Substitutions in a minibinder against a CENP-V/GFA domain

The target was a CENP-V/GFA domain-containing protein from Pseudomonadota. Its site combined a helical surface rich in aromatic and aliphatic side chains with loops bearing prolines, glycines and basic residues. All structures and binding effects described here were computed, not measured.

Target sequence: MIANTSLPLRGACECGACTFEVHASPKARFRCHCQICQAFNNKPFADVVAVRAKDVLLKNAGNISFAKYRPPPNFNRGVCRTCGKPVVEVAGVGSFKVMFIPASNFELPDRLPPVRVDIFYHRRVQDMHDSLPKYSGYFASELAVGKLIMAGL

Starting binder, 94 residues: GLTLDDRVMIVFFLFMPIQTIADKKGVDPDEYAKEVIKKYFENGGIKYLLKLLDEVLEIDLNSPDMSEEEKKEFKKEEEEFKKKLEKILKKLKQ

A model of the two together, with the target as the first chain:
Amino acid sequence: MIANTSLPLRGACECGACTFEVHASPKARFRCHCQICQAFNNKPFADVVAVRAKDVLLKNAGNISFAKYRPPPNFNRGVCRTCGKPVVEVAGVGSFKVMFIPASNFELPDRLPPVRVDIFYHRRVQDMHDSLPKYSGYFASELAVGKLIMAGL
Amino acid sequence: GLTLDDRVMIVFFLFMPIQTIADKKGVDPDEYAKEVIKKYFENGGIKYLLKLLDEVLEIDLNSPDMSEEEKKEFKKEEEEFKKKLEKILKKLKQ
């Protein structure tokens, strides 16, 4: 039984030029408060889902400019050439390749799973007022996200 | 068997350094992983993997974002984390 969603899930960058489809139900969703995520997304935090790269179809991929924003982590971060806004981020190798997609890029955000954790919370620029687990420090944050991704893949 | 925490530590904290170091060297990460596996069995196992982790974390410490206080906290976390990782790797040597 498909719970609460029909596939594929669709979305695009802010201007609509770079579109994508996700052919699996994402299970990993988190907020990252680190400064890299703040700068790349131009937001107080990044709210992203993680999915296997093989489950994502990028439809106008030639209009995505990928660059390593800065190491580490060694992510290949994609922005739309038309609007300059985030489309996807790609990390990993071979069968461990994962895409991180801003929740705001999805057409129907109500079909996404709930946010499960906040990470790098010591770098937050605003308090979150929910009861979700909040992780501060590099290794605690990476462990929390790694558990979420491994459970969801 | 391995717990979820153990598996995450192995995947994200032993295999991710491979990608980062290979990219810095300009070599194929899959081919570099073969070299890492070979050296693990030839050159002191756990000590070798911890040296790779040190190398990647030094790259992190050179990030322009880190204040001196953040670097100090990061190094303390690294020491605690390495102790946990060493215990996990000793379980695998059987």

The binder's first helix lay along target L143, G146, K147 and M150, while its fourth helix met target Y138 and F139. Each candidate was compared with the parent sequence, meaning the best design at that point, and only improvements were carried forward.

The first candidate carried D60V, replacing a third-helix aspartate that rested against target P72. The predicted result was a large improvement in binding, and the substitution was kept. Valine held the same contact, while binder F15 and M16 gained contacts with target V93 and F139, respectively. A nonpolar side chain probably suited the proline ring better than a carboxylate, which is costly to shield from water.

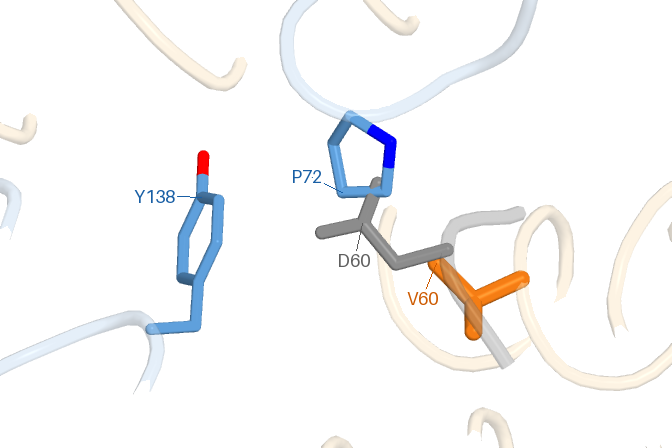
D60V near target P72 and Y138, with the old side chain gray, the new one orange and target residues blue. These views use one predicted model apiece and draw its polar contacts as dashes; the text follows the consensus of the predictions, so the two can differ.

F15L and F74V came together. Binder F15, in the first helix, had touched target V93 and F96, and binder F74, in the fourth, had touched target P72, Y138 and F139. This candidate was predicted to fall far short of the parent sequence. The leucine retained only F96, and the valine only F139. Lost aromatic packing was a likely cause, though neither substitution could be blamed alone.

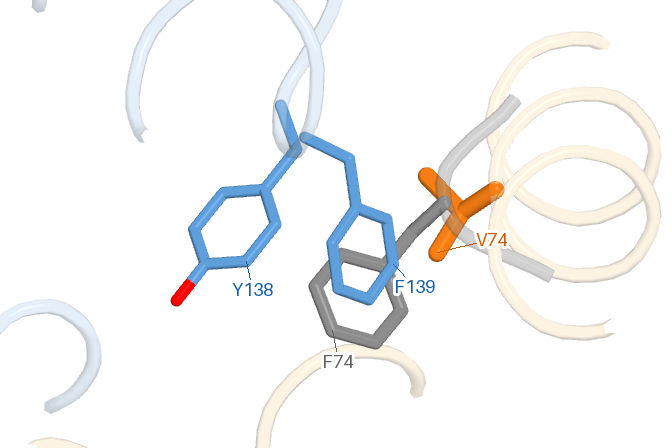
F74V near target Y138 and F139, with the old binder laid onto the new pose.

E78Y replaced a fourth-helix glutamate lying against target F139. The prediction put it about on par with the parent sequence. Tyrosine touched the same residue while binder M16 lost contact with it, so the added ring apparently brought no net benefit.

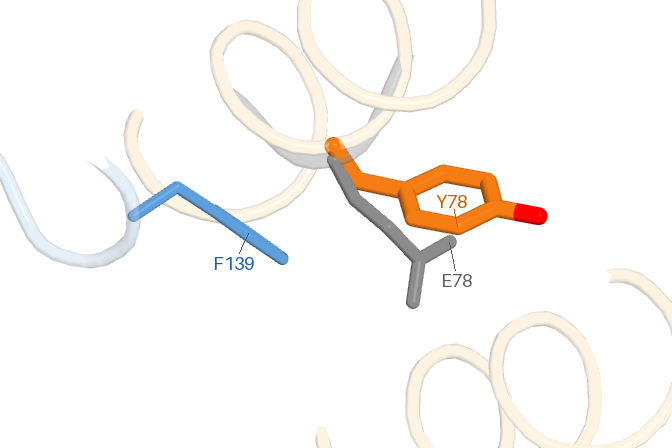
E78Y beside target F139.

I59V shortened a third-helix side chain that touched target P71. Modelling suggested little effect on recognition of the target. Valine still reached the proline, so isoleucine's extra carbon seemed dispensable.

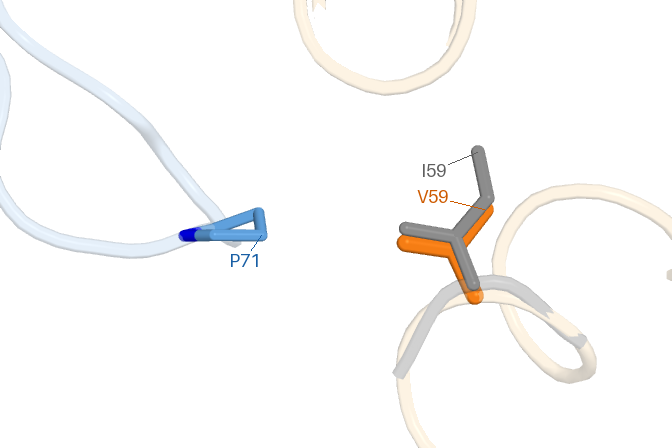
I59V beside target P71.

L4F changed a first-helix leucine that had no consistent target contact in the parent sequence. The candidate was expected to bind more avidly, and it became the new parent sequence. Phenylalanine reached target K147, M150 and A151, probably covering nonpolar surface that leucine could not hold steadily.

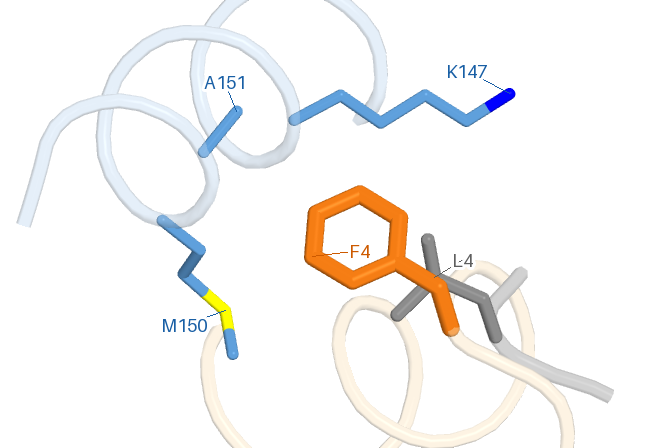
L4F with target K147, M150 and A151.

E77L replaced a fourth-helix glutamate that lay against target G137 and F139 and hydrogen-bonded to the backbone of Y138 and F139. The computed result was a large loss of binding. Leucine merely touched Y138. Backbone amides at the start of a helix, as here, often need an outside hydrogen-bond acceptor, which glutamate likely supplied and leucine could not.

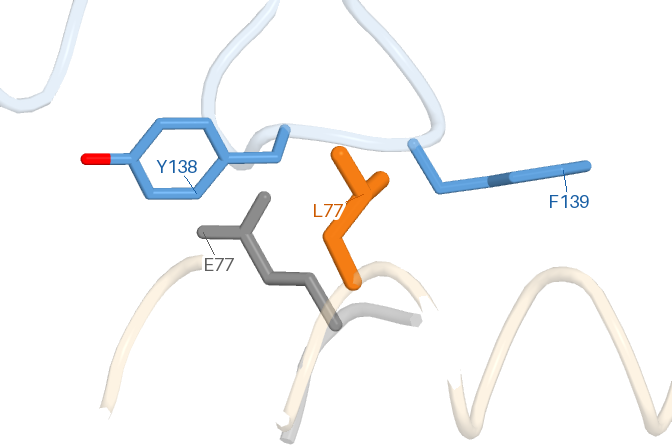
E77L near target Y138 and F139, with the old binder laid onto the new pose.

F15I exchanged the first-helix ring that contacted target V93 and F96 for a branched aliphatic chain. This candidate outperformed the parent sequence in predicted binding and replaced it. Isoleucine touched target G92 and F96, and binder F12 gained a contact with target M150. Its shape may have fitted the target loop better, although the contacts did not settle why.

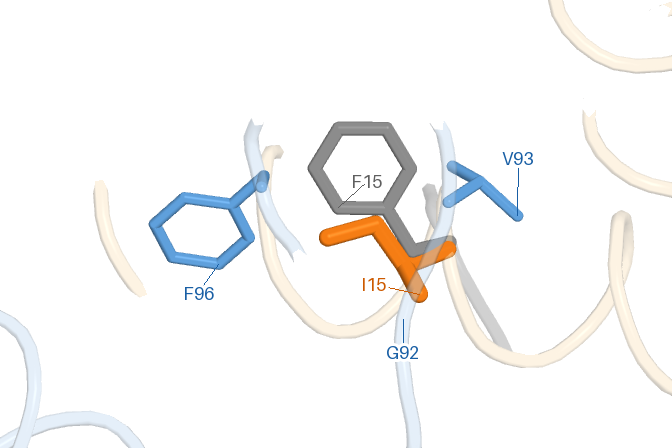
F15I with target G92, V93 and F96.

F12T and F81Y were made together. Binder F12, in the first helix, had contacted target F96, G146, I149 and M150, while binder F81, in the fourth, had rested on target F139. The prediction was a better binder than the parent sequence, and both substitutions were kept. Threonine touched only target E142, tyrosine stayed on F139, and binder I18 reached target V93. With so much packing given up, the contacts did not readily explain the gain, and neither substitution could be credited alone.

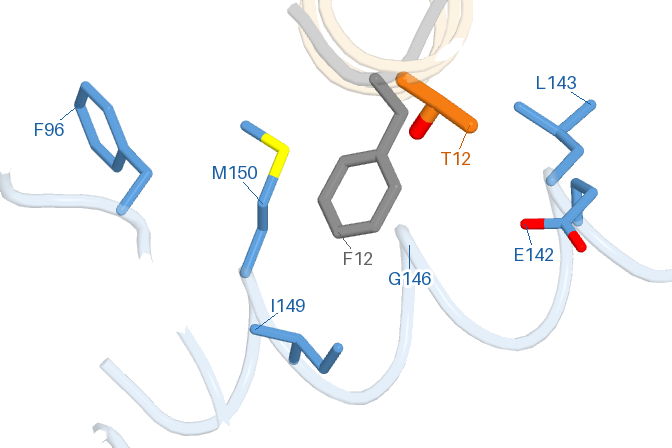
F12T with target F96, E142, L143, G146, I149 and M150.

M9V altered a first-helix methionine that touched target L143. Modelling suggested that this hindered recognition of the target. Valine still met L143, but neighbouring binder V8 lost contact with target G146. The longer, more flexible methionine may have let the two helices settle together more closely.

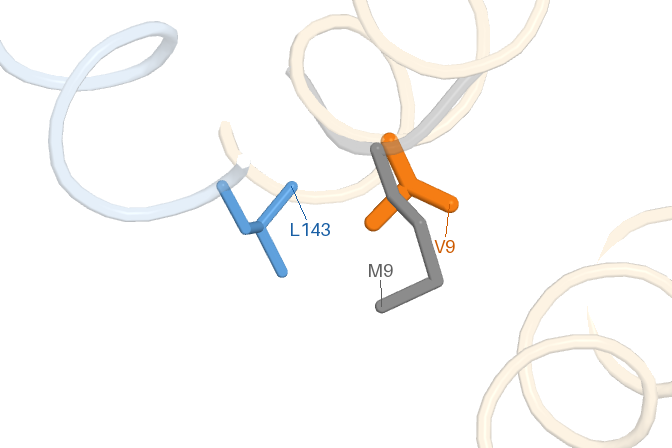
M9V beside target L143.

M66Y replaced a loop methionine that only grazed target P71 and P72. The candidate was expected to bind about as avidly as the parent sequence. Tyrosine lay against target R70, P71 and P72 and hydrogen-bonded to the P71 backbone. Contacts lost by binder V8, Q19 and D23 may have offset this local gain.

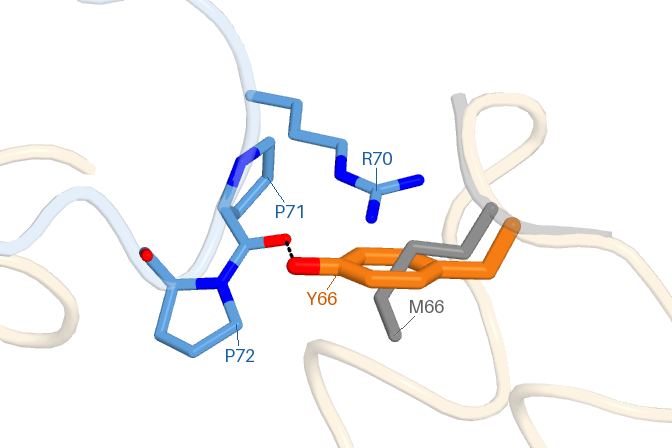
M66Y with target R70, P71 and P72.

D65N neutralized a loop aspartate that touched target R70 and made a backbone hydrogen bond with it. The predicted result was essentially no change in binding. Asparagine kept the contact without the hydrogen bond, suggesting that neither that bond nor the charge contributed much.

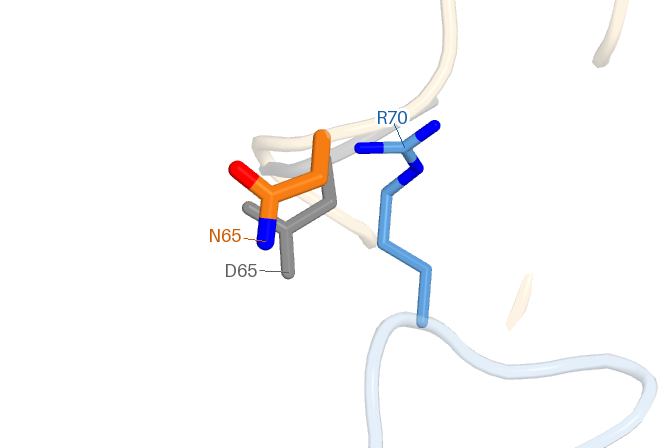
D65N beside target R70.

E77M put methionine in place of the glutamate bonded to the backbone of target Y138 and F139. In the prediction, this candidate greatly underperformed the parent sequence. Methionine touched both residues but hydrogen-bonded to neither, and binder F4 lost target M150 and A151. As with leucine, nonpolar contact apparently could not replace the backbone bonds.

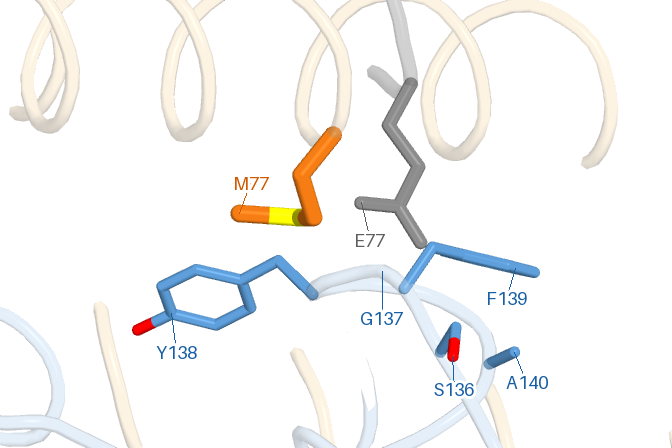
E77M with target S136 through A140.

Y81R replaced the fourth-helix tyrosine resting on target F139. The prediction was a much poorer binder than the parent sequence. Arginine still touched F139 and formed a salt bridge with target E142, but binder M16 and F74 both lost contact with F139. An aromatic ring here probably supported the surrounding hydrophobic cluster in a way the new charge pair could not.

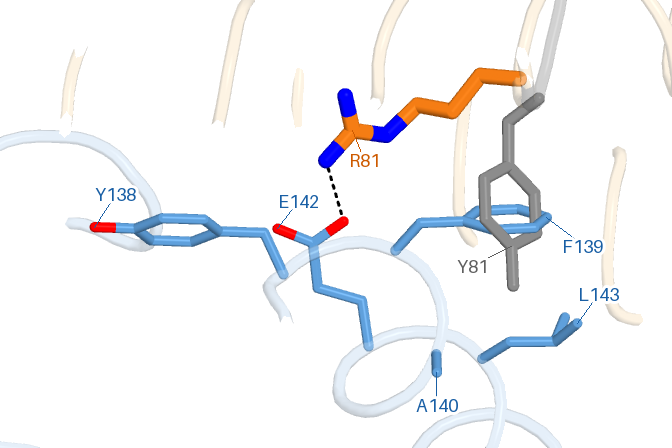
Y81R with target Y138, F139, E142 and L143.

M16P changed a first-helix methionine that contacted target Y138 and F139. Modelling suggested that recognition was severely hindered. Proline only brushed Y138 and did not reach F139. Lacking a backbone amide hydrogen, it may also have distorted the binder's helix.

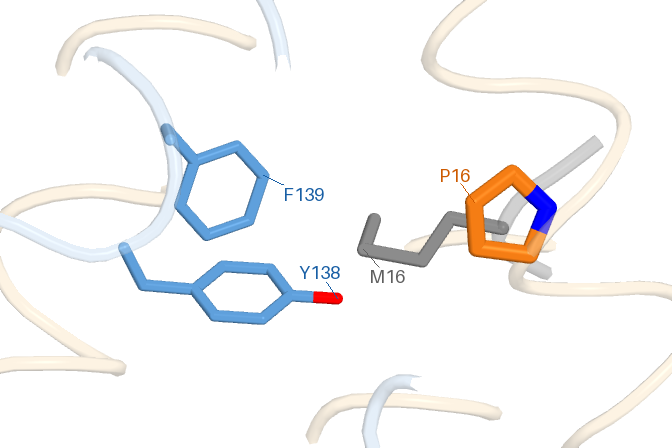
M16P near target Y138 and F139.

E77R reversed the charge of the glutamate that engaged the backbone of target Y138 and F139. The candidate was expected to bind far less avidly than the parent sequence. Arginine touched Y138 and formed a salt bridge with target E142, but the backbone bonds were gone. Like leucine and methionine, it lacked a good hydrogen-bond acceptor, the likeliest shared explanation.

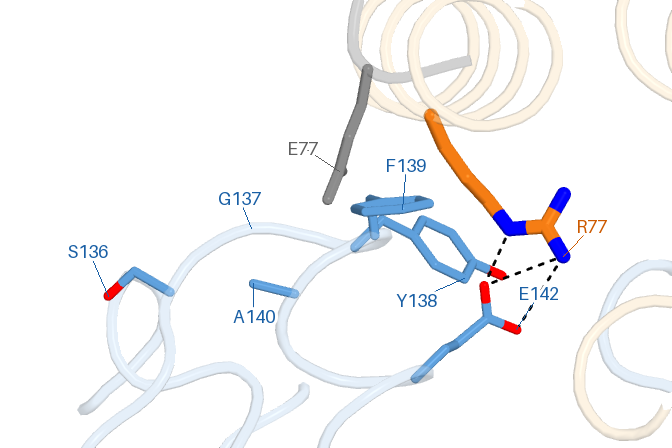
E77R with target G137, Y138, F139 and E142.

E73R replaced a fourth-helix glutamate that formed a salt bridge with target R123. Computed binding stayed about the same. Arginine touched target H122 and sat near the like charge of R123, while binder E69 took over the salt bridge, which may have cushioned the reversal.

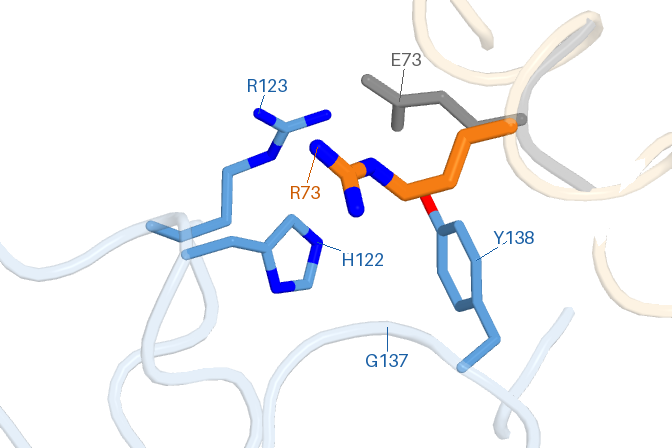
E73R with target H122, R123, G137 and Y138.

I18L moved the branch point of a first-helix side chain touching target V93. This candidate roughly matched the parent sequence in predicted binding. Leucine kept the contact, although binder Q19 lost its hydrogen bond to target G92. Either aliphatic shape seemed adequate here.

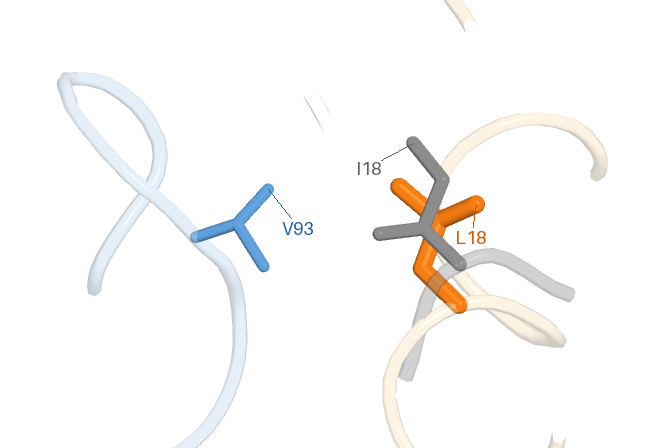
I18L beside target V93.

The best design overall carried L4F, F12T, F15I, D60V and F81Y, and it was predicted to bind far better than the starting binder, with a confidently modelled interface.

Final sequence: GLTFDDRVMIVTFLIMPIQTIADKKGVDPDEYAKEVIKKYFENGGIKYLLKLLDEVLEIVLNSPDMSEEEKKEFKKEEEEYKKKLEKILKKLKQ

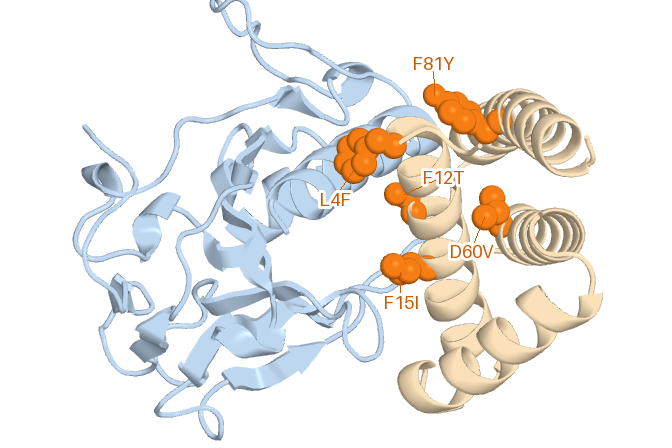
The final complex, with the target pale blue, the binder pale orange and side chains that differ from the start as orange spheres.

The predictions favored a binder built around target Y138 and F139. Binder position 77 called for glutamate to bond with their backbone, supported by methionine at 16, an aromatic ring at 81 and probably another at 74. Elsewhere on the binder, they favored valine at 60 against target P72, phenylalanine at 4 against target K147, M150 and A151, methionine at 9 against target L143, and isoleucine at 15. Threonine at 12 and tyrosine at 81 improved on phenylalanines as a pair, with their separate shares unknown. Binder positions 18, 59, 65, 66, 73 and 78 tolerated the substitutions tried without benefiting.

The predictions argued against nonpolar or positive side chains at binder position 77, proline at 16, arginine at 81, valine at 9, and the combination of F15L and F74V. New salt bridges to target E142 did not appear to be worth losing the backbone hydrogen bonds or the packing around target F139.